# Designing a minibinder against a *Segatella copri* DUF6377 domain-containing protein

Target sequence: MEEEESQMFYNRFDKAFMELYPGFVTELNKLLLPECQMEVPTTHDLTTEIRIFALMRLGVTDSQEIATLLHYSTQTIYNYKSGMRAKAINRDTFESDINQLCHIINS

Starting binder sequence: MVDEEDSEERRERAKEQLIRVEKFLEKFEELLEELKEAFKKSGGGGDEHLRLIIEVIEKILEKQKKEREKLKDLLN

Predicted structure:
Amino acid sequence: MEEEESQMFYNRFDKAFMELYPGFVTELNKLLLPECQMEVPTTHDLTTEIRIFALMRLGVTDSQEIATLLHYSTQTIYNYKSGMRAKAINRDTFESDINQLCHIINS
Amino acid sequence: MVDEEDSEERRERAKEQLIRVEKFLEKFEELLEELKEAFKKSGGGGDEHLRLIIEVIEKILEKQKKEREKLKDLLN
């Protein structure tokens, strides 16, 4: 039942997000070391890693909230976030840089 | 710094993004209503997971509504 509720969310999320910010993964890769860059999706089926950063771009940064939405443990989400931050060119500003991806208005 | 000759390009990108934000809001408001109806039919009893999902979707919608207003201000 909880998995089905999370499924209702992310079945709609991937497509809606990629239509909202079509260049998101391309821009996110600019924040990552070259050897850590992700494959740009050709479909609307996002990886867990990309979904987490998409949620962060949308203002959902609390690991418990992300875990609930995606039906993972909070620890799993911590591990993903830690791993992605380690791949960042600039670790100190990584979270702020994510929030600014695909931004038309500078603020 | 953005100067005057880049303003028209930024304005066109803002128009395109406003369309995308409006479509996103429509889709996510529909999802929110479906989840609220499911929560209501469950009597709210014991479905803390669904309640949390609803709350997070409301936060997402609020942020994108603010983006919509910023884009409208840019274009007006």

All structures and binding outcomes described here were predicted computationally, not measured.

## Step 1: L31Q/E67S

Here the binder mutations L31Q/E67S lowered predicted binding. L31, in the first helix, had packed against target F9 and R12, whereas glutamine reached only R12. E67, in the second helix, had only grazed target H103, and serine made no lasting contact. Losing a nonpolar partner for F9 was a plausible cause, although binder H49 also lost hydrogen bonds. The starting design remained the baseline.

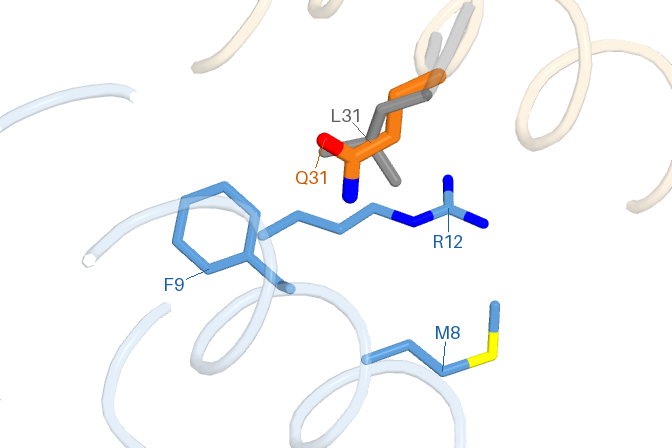
L31Q near target M8, F9 and R12, with the old side chain gray, the new one orange and target residues blue. These views use one predicted model apiece and draw its polar contacts as dashes; some don't hold up in repeat predictions, and the text doesn't count them.

## Step 2: I53S/K63R

When I53S/K63R was introduced, the modeled complex was about as tight as the baseline. I53 had rested on target E5 and L69, while the small serine only brushed T68 and L69. Arginine lay against target G59, giving up the lysine's hydrogen bonds to N99 and the R57 backbone. Binder I57 picked up L69, perhaps compensating. Neither mutation was kept.

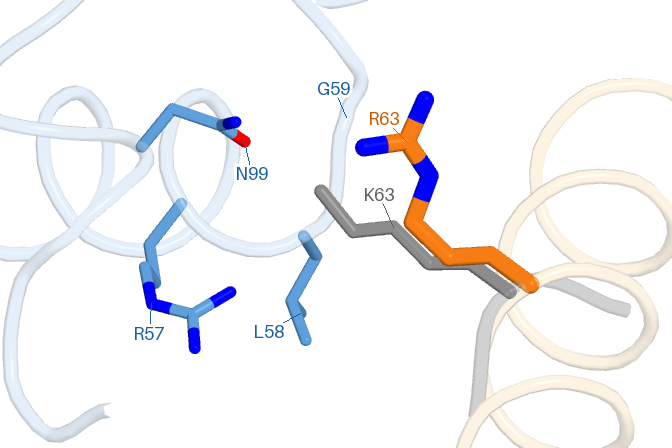
K63R beside target R57, L58, G59 and N99.

## Step 3: V2N/K70R

Modeling suggested that, with V2N/K70R, the binder gained affinity for the target. Position 2 made no steady contact in either form. K70 had scarcely reached the target's C-terminal tail, but arginine packed against H103 and hydrogen-bonded to the I104 backbone. Its long reach and broad guanidinium group made it the likelier contributor, though it was not tested alone. This design became the baseline.

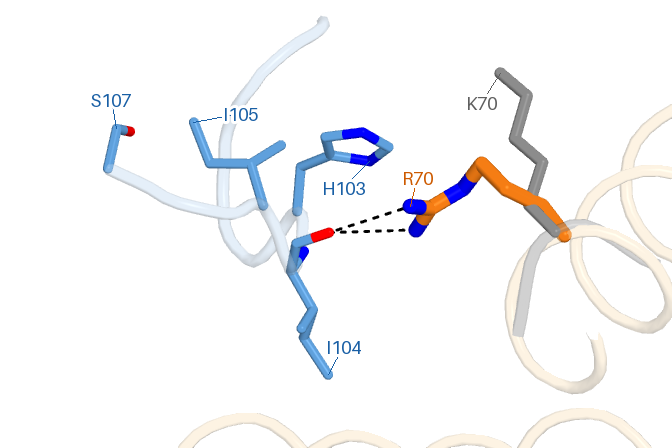
K70R beside target H103, I104, I105 and S107.

## Step 4: F28V/L35Y

Here F28V/L35Y kept predicted binding roughly steady. In the first helix, F28 had covered target F9, F13 and A16, all of which the shorter valine left behind. Meanwhile, tyrosine at 35 packed on target F9, where leucine had touched M8. One aromatic ring may have made up for the loss of another. The baseline stood.

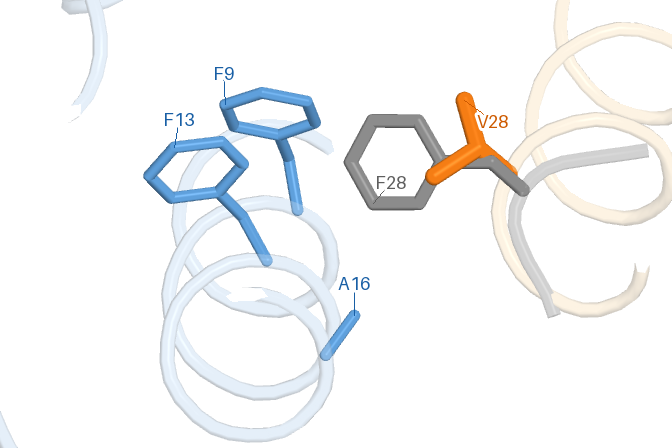
F28V facing target F9, F13 and A16.

## Step 5: F24I/F28Q

When F24I/F28Q was introduced, the complex was predicted to be far weaker, and the binder could not be placed with confidence. The phenylalanines had together covered target F9, F13, A16 and L20. Since the design lacking F28 had held up in step 4, the problem may have been losing both rings, or setting a polar amide against this hydrophobic surface. The pair was dropped.

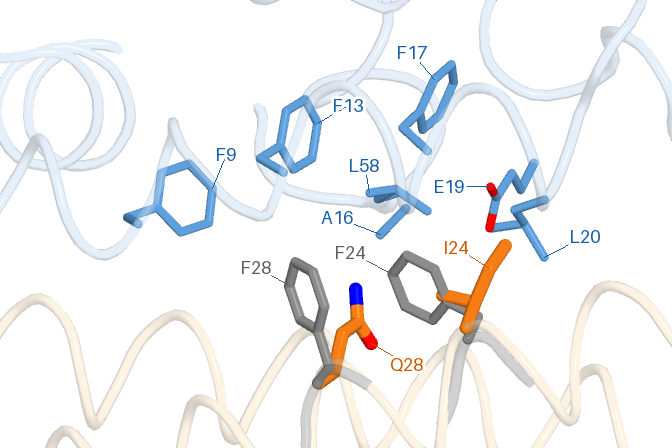
F24I/F28Q, laid onto the earlier design's pose, near target F9, F13, A16, F17 and L20.

## Step 6: H49T/K59R

With H49T/K59R, modeling suggested that the binder retained its affinity. H49, early in the second helix, had hydrogen-bonded to target E5, S6 and the T68 backbone, whereas threonine only skimmed E2 and T68. Arginine at 59 preserved the lysine's salt bridge to target E65. The histidine's bonds were apparently worth less than the structure implied. The baseline was unchanged.

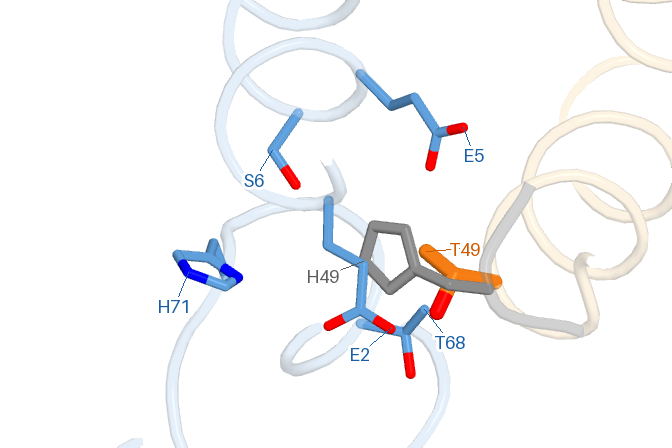
H49T among target E2, E5, S6, T68 and H71.

## Step 7: H49T/K63R

Here H49T/K63R left predicted binding about level. Threonine traded the histidine's network for a hydrogen bond to target E2. Unlike in step 2, arginine at 63 kept the contacts with target L58 and N99, and it added G59 and the R57 backbone. It still placed a positive charge near R57, which may have limited any benefit. Neither mutation was carried forward.

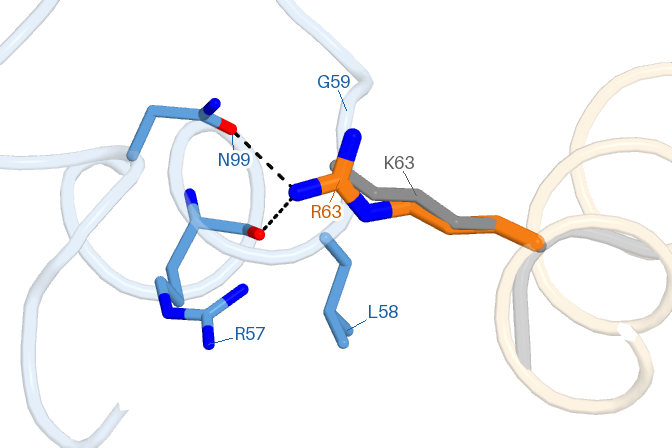
K63R with target R57, L58, G59 and N99.

## Step 8: Q17I/I57K

When Q17I/I57K was introduced, the modeled complex was much weaker. Q17, in the first helix, had hydrogen-bonded to the backbone of target L20 and packed on Y21 and I104. Isoleucine, which has no polar group, kept only I104. Across in the second helix, lysine lost I57's contact with target F9 and brought a charge toward a hydrophobic patch. Either change could have been costly, and both were discarded.

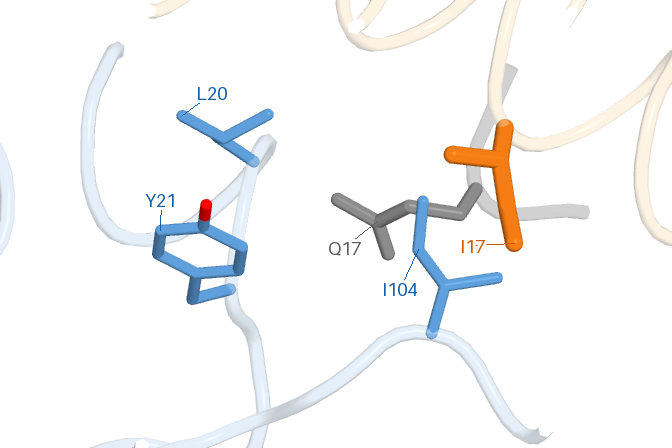
Q17I beside target L20, Y21 and I104.

## Step 9: R10H/Q64N

According to the model, the binder retained its affinity with R10H/Q64N. At the edge of the interface, position 10 moved from target N106 to S107. Q64 had only light contact around target L20 and L58, as did the shorter asparagine. Little seemed to be at stake at either position, and the baseline stayed.

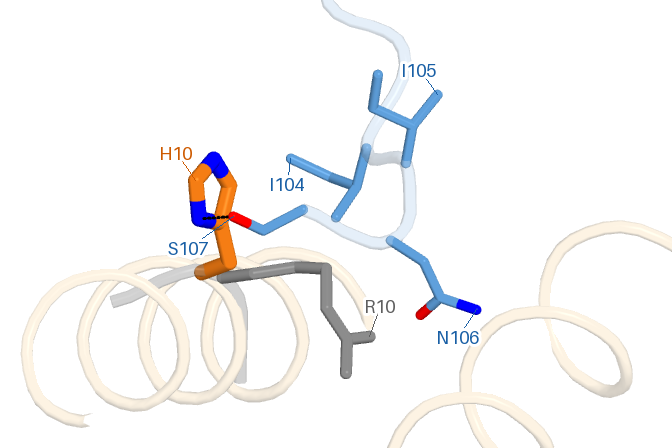
R10H along target I104, I105, N106 and S107.

## Step 10: L31P/I60L

Here L31P/I60L reduced predicted binding. Like glutamine in step 1, proline at 31 kept target R12 but lost F9, and it may also have strained the helix because it lacks a backbone NH. Leucine at 60 kept target V60 but lost L58. Binder E34's salt bridge to target R12 disappeared too. With several possible causes, the loss could not be assigned to one mutation, and neither was kept.

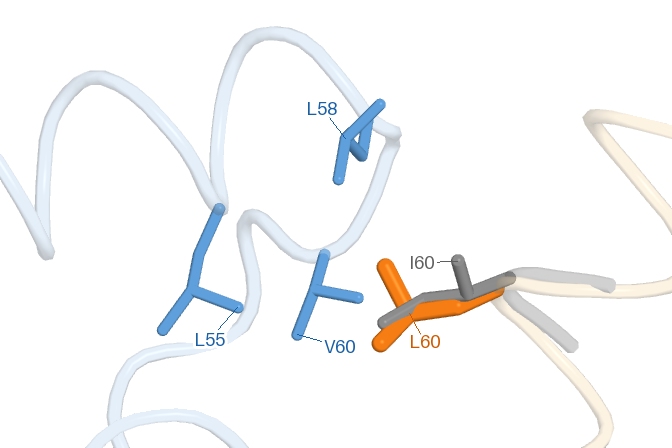
I60L near target L55, L58 and V60.

## Step 11: R70V/L71Q

When R70V/L71Q was introduced, the predicted complex was weaker. Valine lost the arginine's packing on target H103 and its hydrogen bond to the I104 backbone, merely grazing I105. Glutamine gave up L71's already faint contact with target I104. This supported the reading of step 3, that a long hydrogen-bond donor suited position 70, without isolating it. The baseline kept R70 and L71.

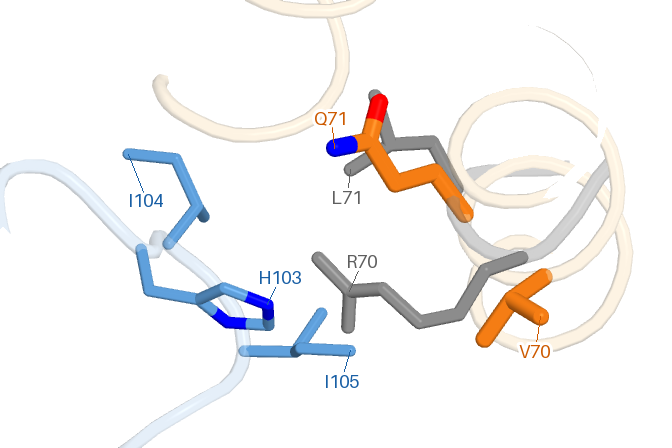
R70V/L71Q beside target H103, I104 and I105.

## Step 12: R10M/K63V

Modeling indicated that affinity was about the same after R10M/K63V. Methionine added target I104 to the arginine's contact with N106. Valine at 63 lost the hydrogen bond to target N99 and most of the contact with L58, but also removed the like charge near R57. These effects may have balanced out. The pair was not adopted.

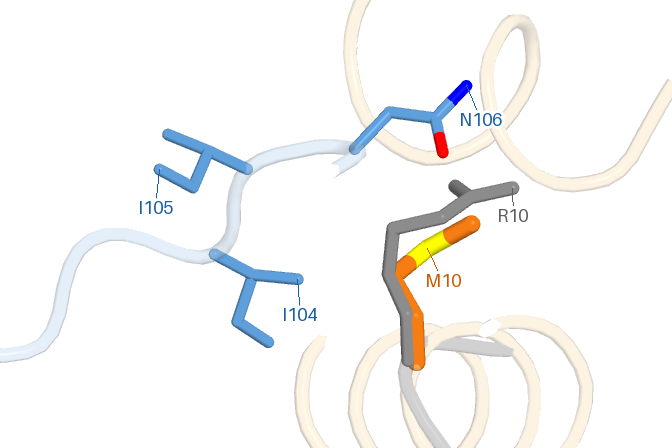
R10M against target I104, I105 and N106.

## Step 13: R10L/H49T

Here R10L/H49T held predicted binding near the baseline. Leucine left target N106 and only brushed I104 and I105, while threonine again replaced the histidine's bonds with one to target E2. Both positions lay near the ends of the target chain, where contacts may have been easy to exchange. The baseline carried on.

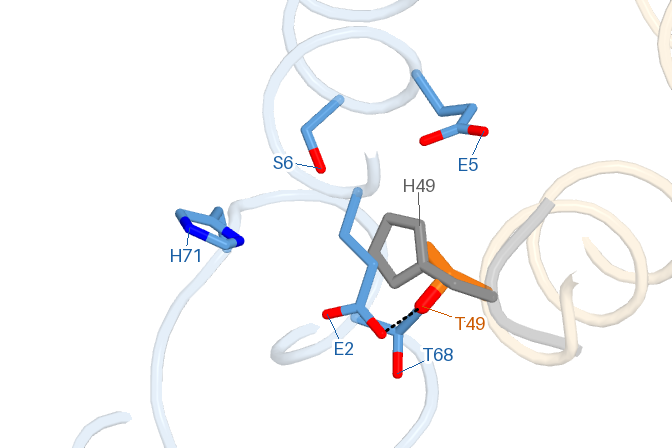
H49T near target E2, E5, S6, T68 and H71.

## Step 14: Q17L/I60Y

When Q17L/I60Y was introduced, the computed complex was far weaker. Leucine at 17 lost the hydrogen bond to the target L20 backbone, along with Y21 and I104, and hardly reached H103. Tyrosine at 60 lay on target G59 and V60 instead of L58 and V60, perhaps being too bulky for the isoleucine's place. As in step 8, a nonpolar residue at 17 accompanied a large loss, but again alongside another mutation. Both were dropped.

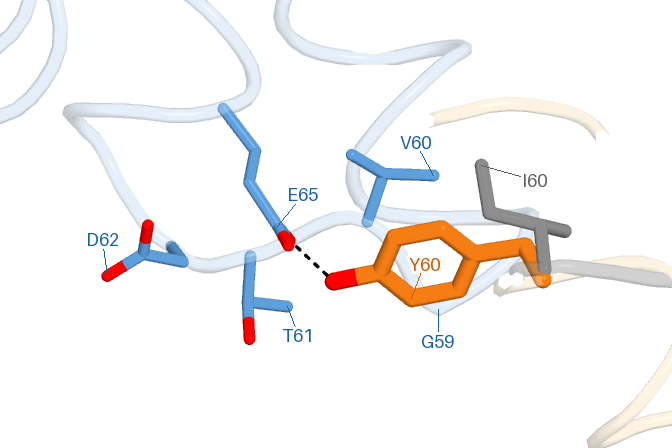
I60Y near target G59, V60 and E65, with the old binder laid onto the new pose.

## Step 15: H49T/I53S

With H49T/I53S, the binder was predicted to retain its affinity. These neighbors on the second helix both shrank, losing their hold on target E5 and keeping only slight contact around T68, L69 and H71. Binder I57 shifted from target F9 to L69, and binder F24 gained L58. This end of the helix appeared forgiving, but the baseline was not replaced.

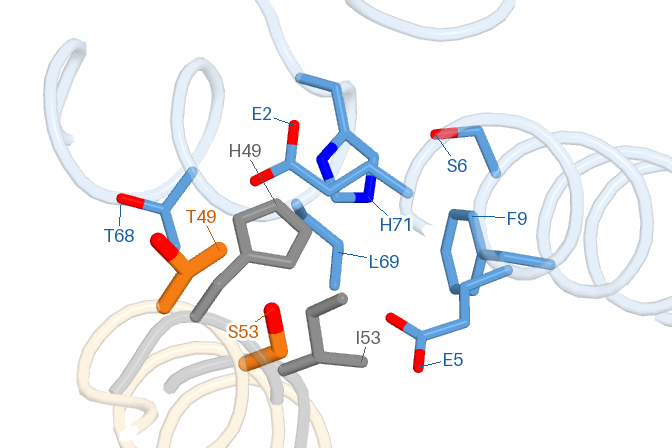
H49T/I53S facing target E2, E5, S6, T68 and L69.

## Step 16: I53V/K63P

Here I53V/K63P sharply lowered predicted binding. Valine kept target L69 and exchanged E5 for F9, while proline lost all of the lysine's contacts. The binder shifted on the target, and its Q17 lost the hydrogen bond to the L20 backbone. Since serine at 53 and valine at 63 had been tolerated, distortion of the second helix by proline was the likeliest explanation. Neither mutation was kept.

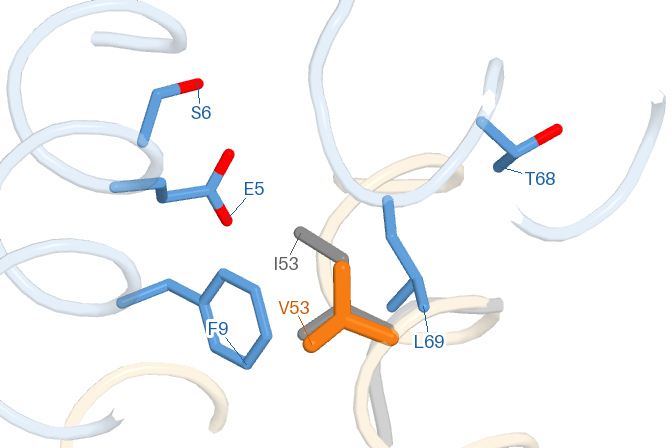
I53V among target E5, S6, F9, T68 and L69.

## Step 17: M1S/L35Y

When M1S/L35Y was introduced, the modeled complex was tighter. Position 1 had no steady target contact before or after. L35 had touched only target M8, whereas tyrosine packed on M8 and F9 and hydrogen-bonded to the backbone at E5 and F9. A ring tipped with a hydroxyl probably suited this partly nonpolar, partly polar site, although M1S could not be ruled out as a contributor. Unlike in step 4, binder F28 was still present. This design became the baseline.

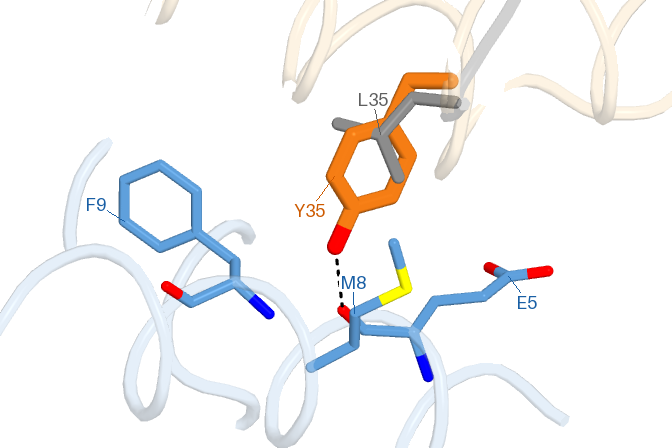
L35Y beside target E5, M8 and F9.

## Step 18: E34K/I60V

Modeling suggested that, with E34K/I60V, the binder lost much of its affinity. E34 had formed a salt bridge with target R12, and lysine put a like charge there instead. The smaller valine at binder position 60 kept target L58 but lost target V60. Charge repulsion and looser packing were both plausible causes. The baseline stood.

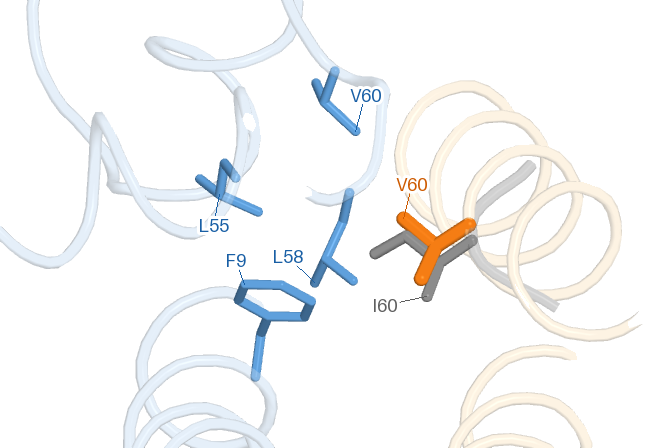
I60V near target F9, L55, L58 and V60.

## Step 19: R10F/L74M

Here R10F/L74M kept predicted binding about steady. Phenylalanine spread over target I104, I105 and N106, where arginine had touched S107. Methionine, near the binder's C-terminus, reached target I104 and I105 in place of the leucine's N106. Extra hydrophobic contact with this tail apparently added little, and the pair was not kept.

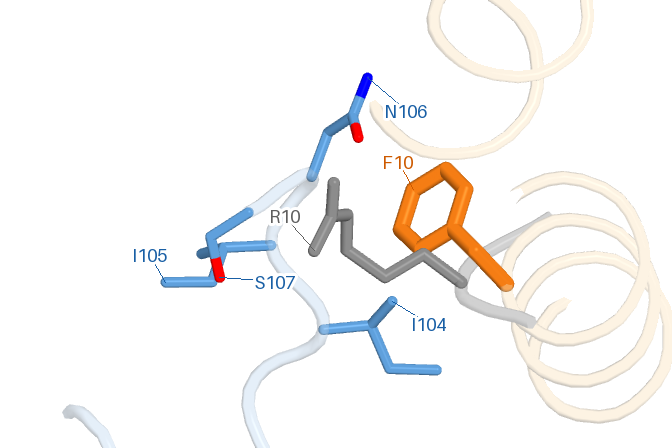
R10F along target I104, I105, N106 and S107.

## The resulting design and what the target wants

The best design came from step 17 and carried M1S/V2N/L35Y/K70R. It had a confidently modeled interface and was predicted to bind better than the starting design.

Final sequence: SNDEEDSEERRERAKEQLIRVEKFLEKFEELLEEYKEAFKKSGGGGDEHLRLIIEVIEKILEKQKKERERLKDLLN

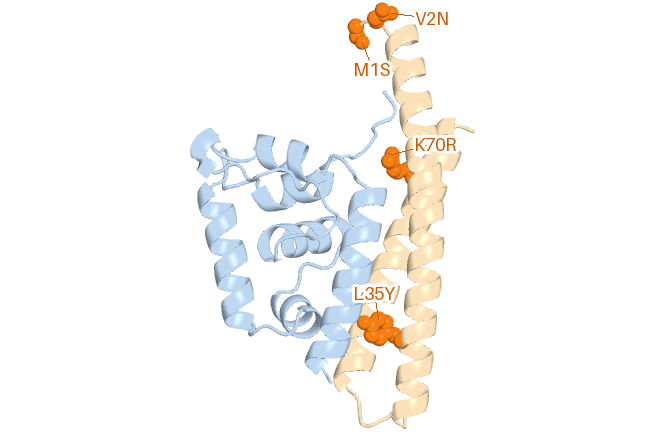
The whole final complex, with the target pale blue, the binder pale orange and side chains that differ from the start shown as orange spheres.

Because mutations came in pairs, preferences at single positions remained inferences. The predictions favored a hydrophobic center, with binder F24, F28, L31 and I57 covering target F9, F13, A16 and L20. Isoleucine at binder position 60 bridged target L58 and V60, and each replacement lost one of them in a design predicted to be weaker.

Around that center, the predictions favored side chains able to reach the target's backbone: glutamine at 17 for L20, tyrosine at 35 for E5 and F9, and arginine at 70 for I104. They also favored an acid at 34, opposite target R12. Binder positions 10, 49, 53 and 63 accepted substitutions with little net change, and either lysine or arginine at 59 paired with target E65.

The changes to avoid, by these predictions, were proline within the helices, polar or charged residues facing the hydrophobic center, a nonpolar residue at 17, a positive charge at 34, and the loss of both aromatic rings at 24 and 28.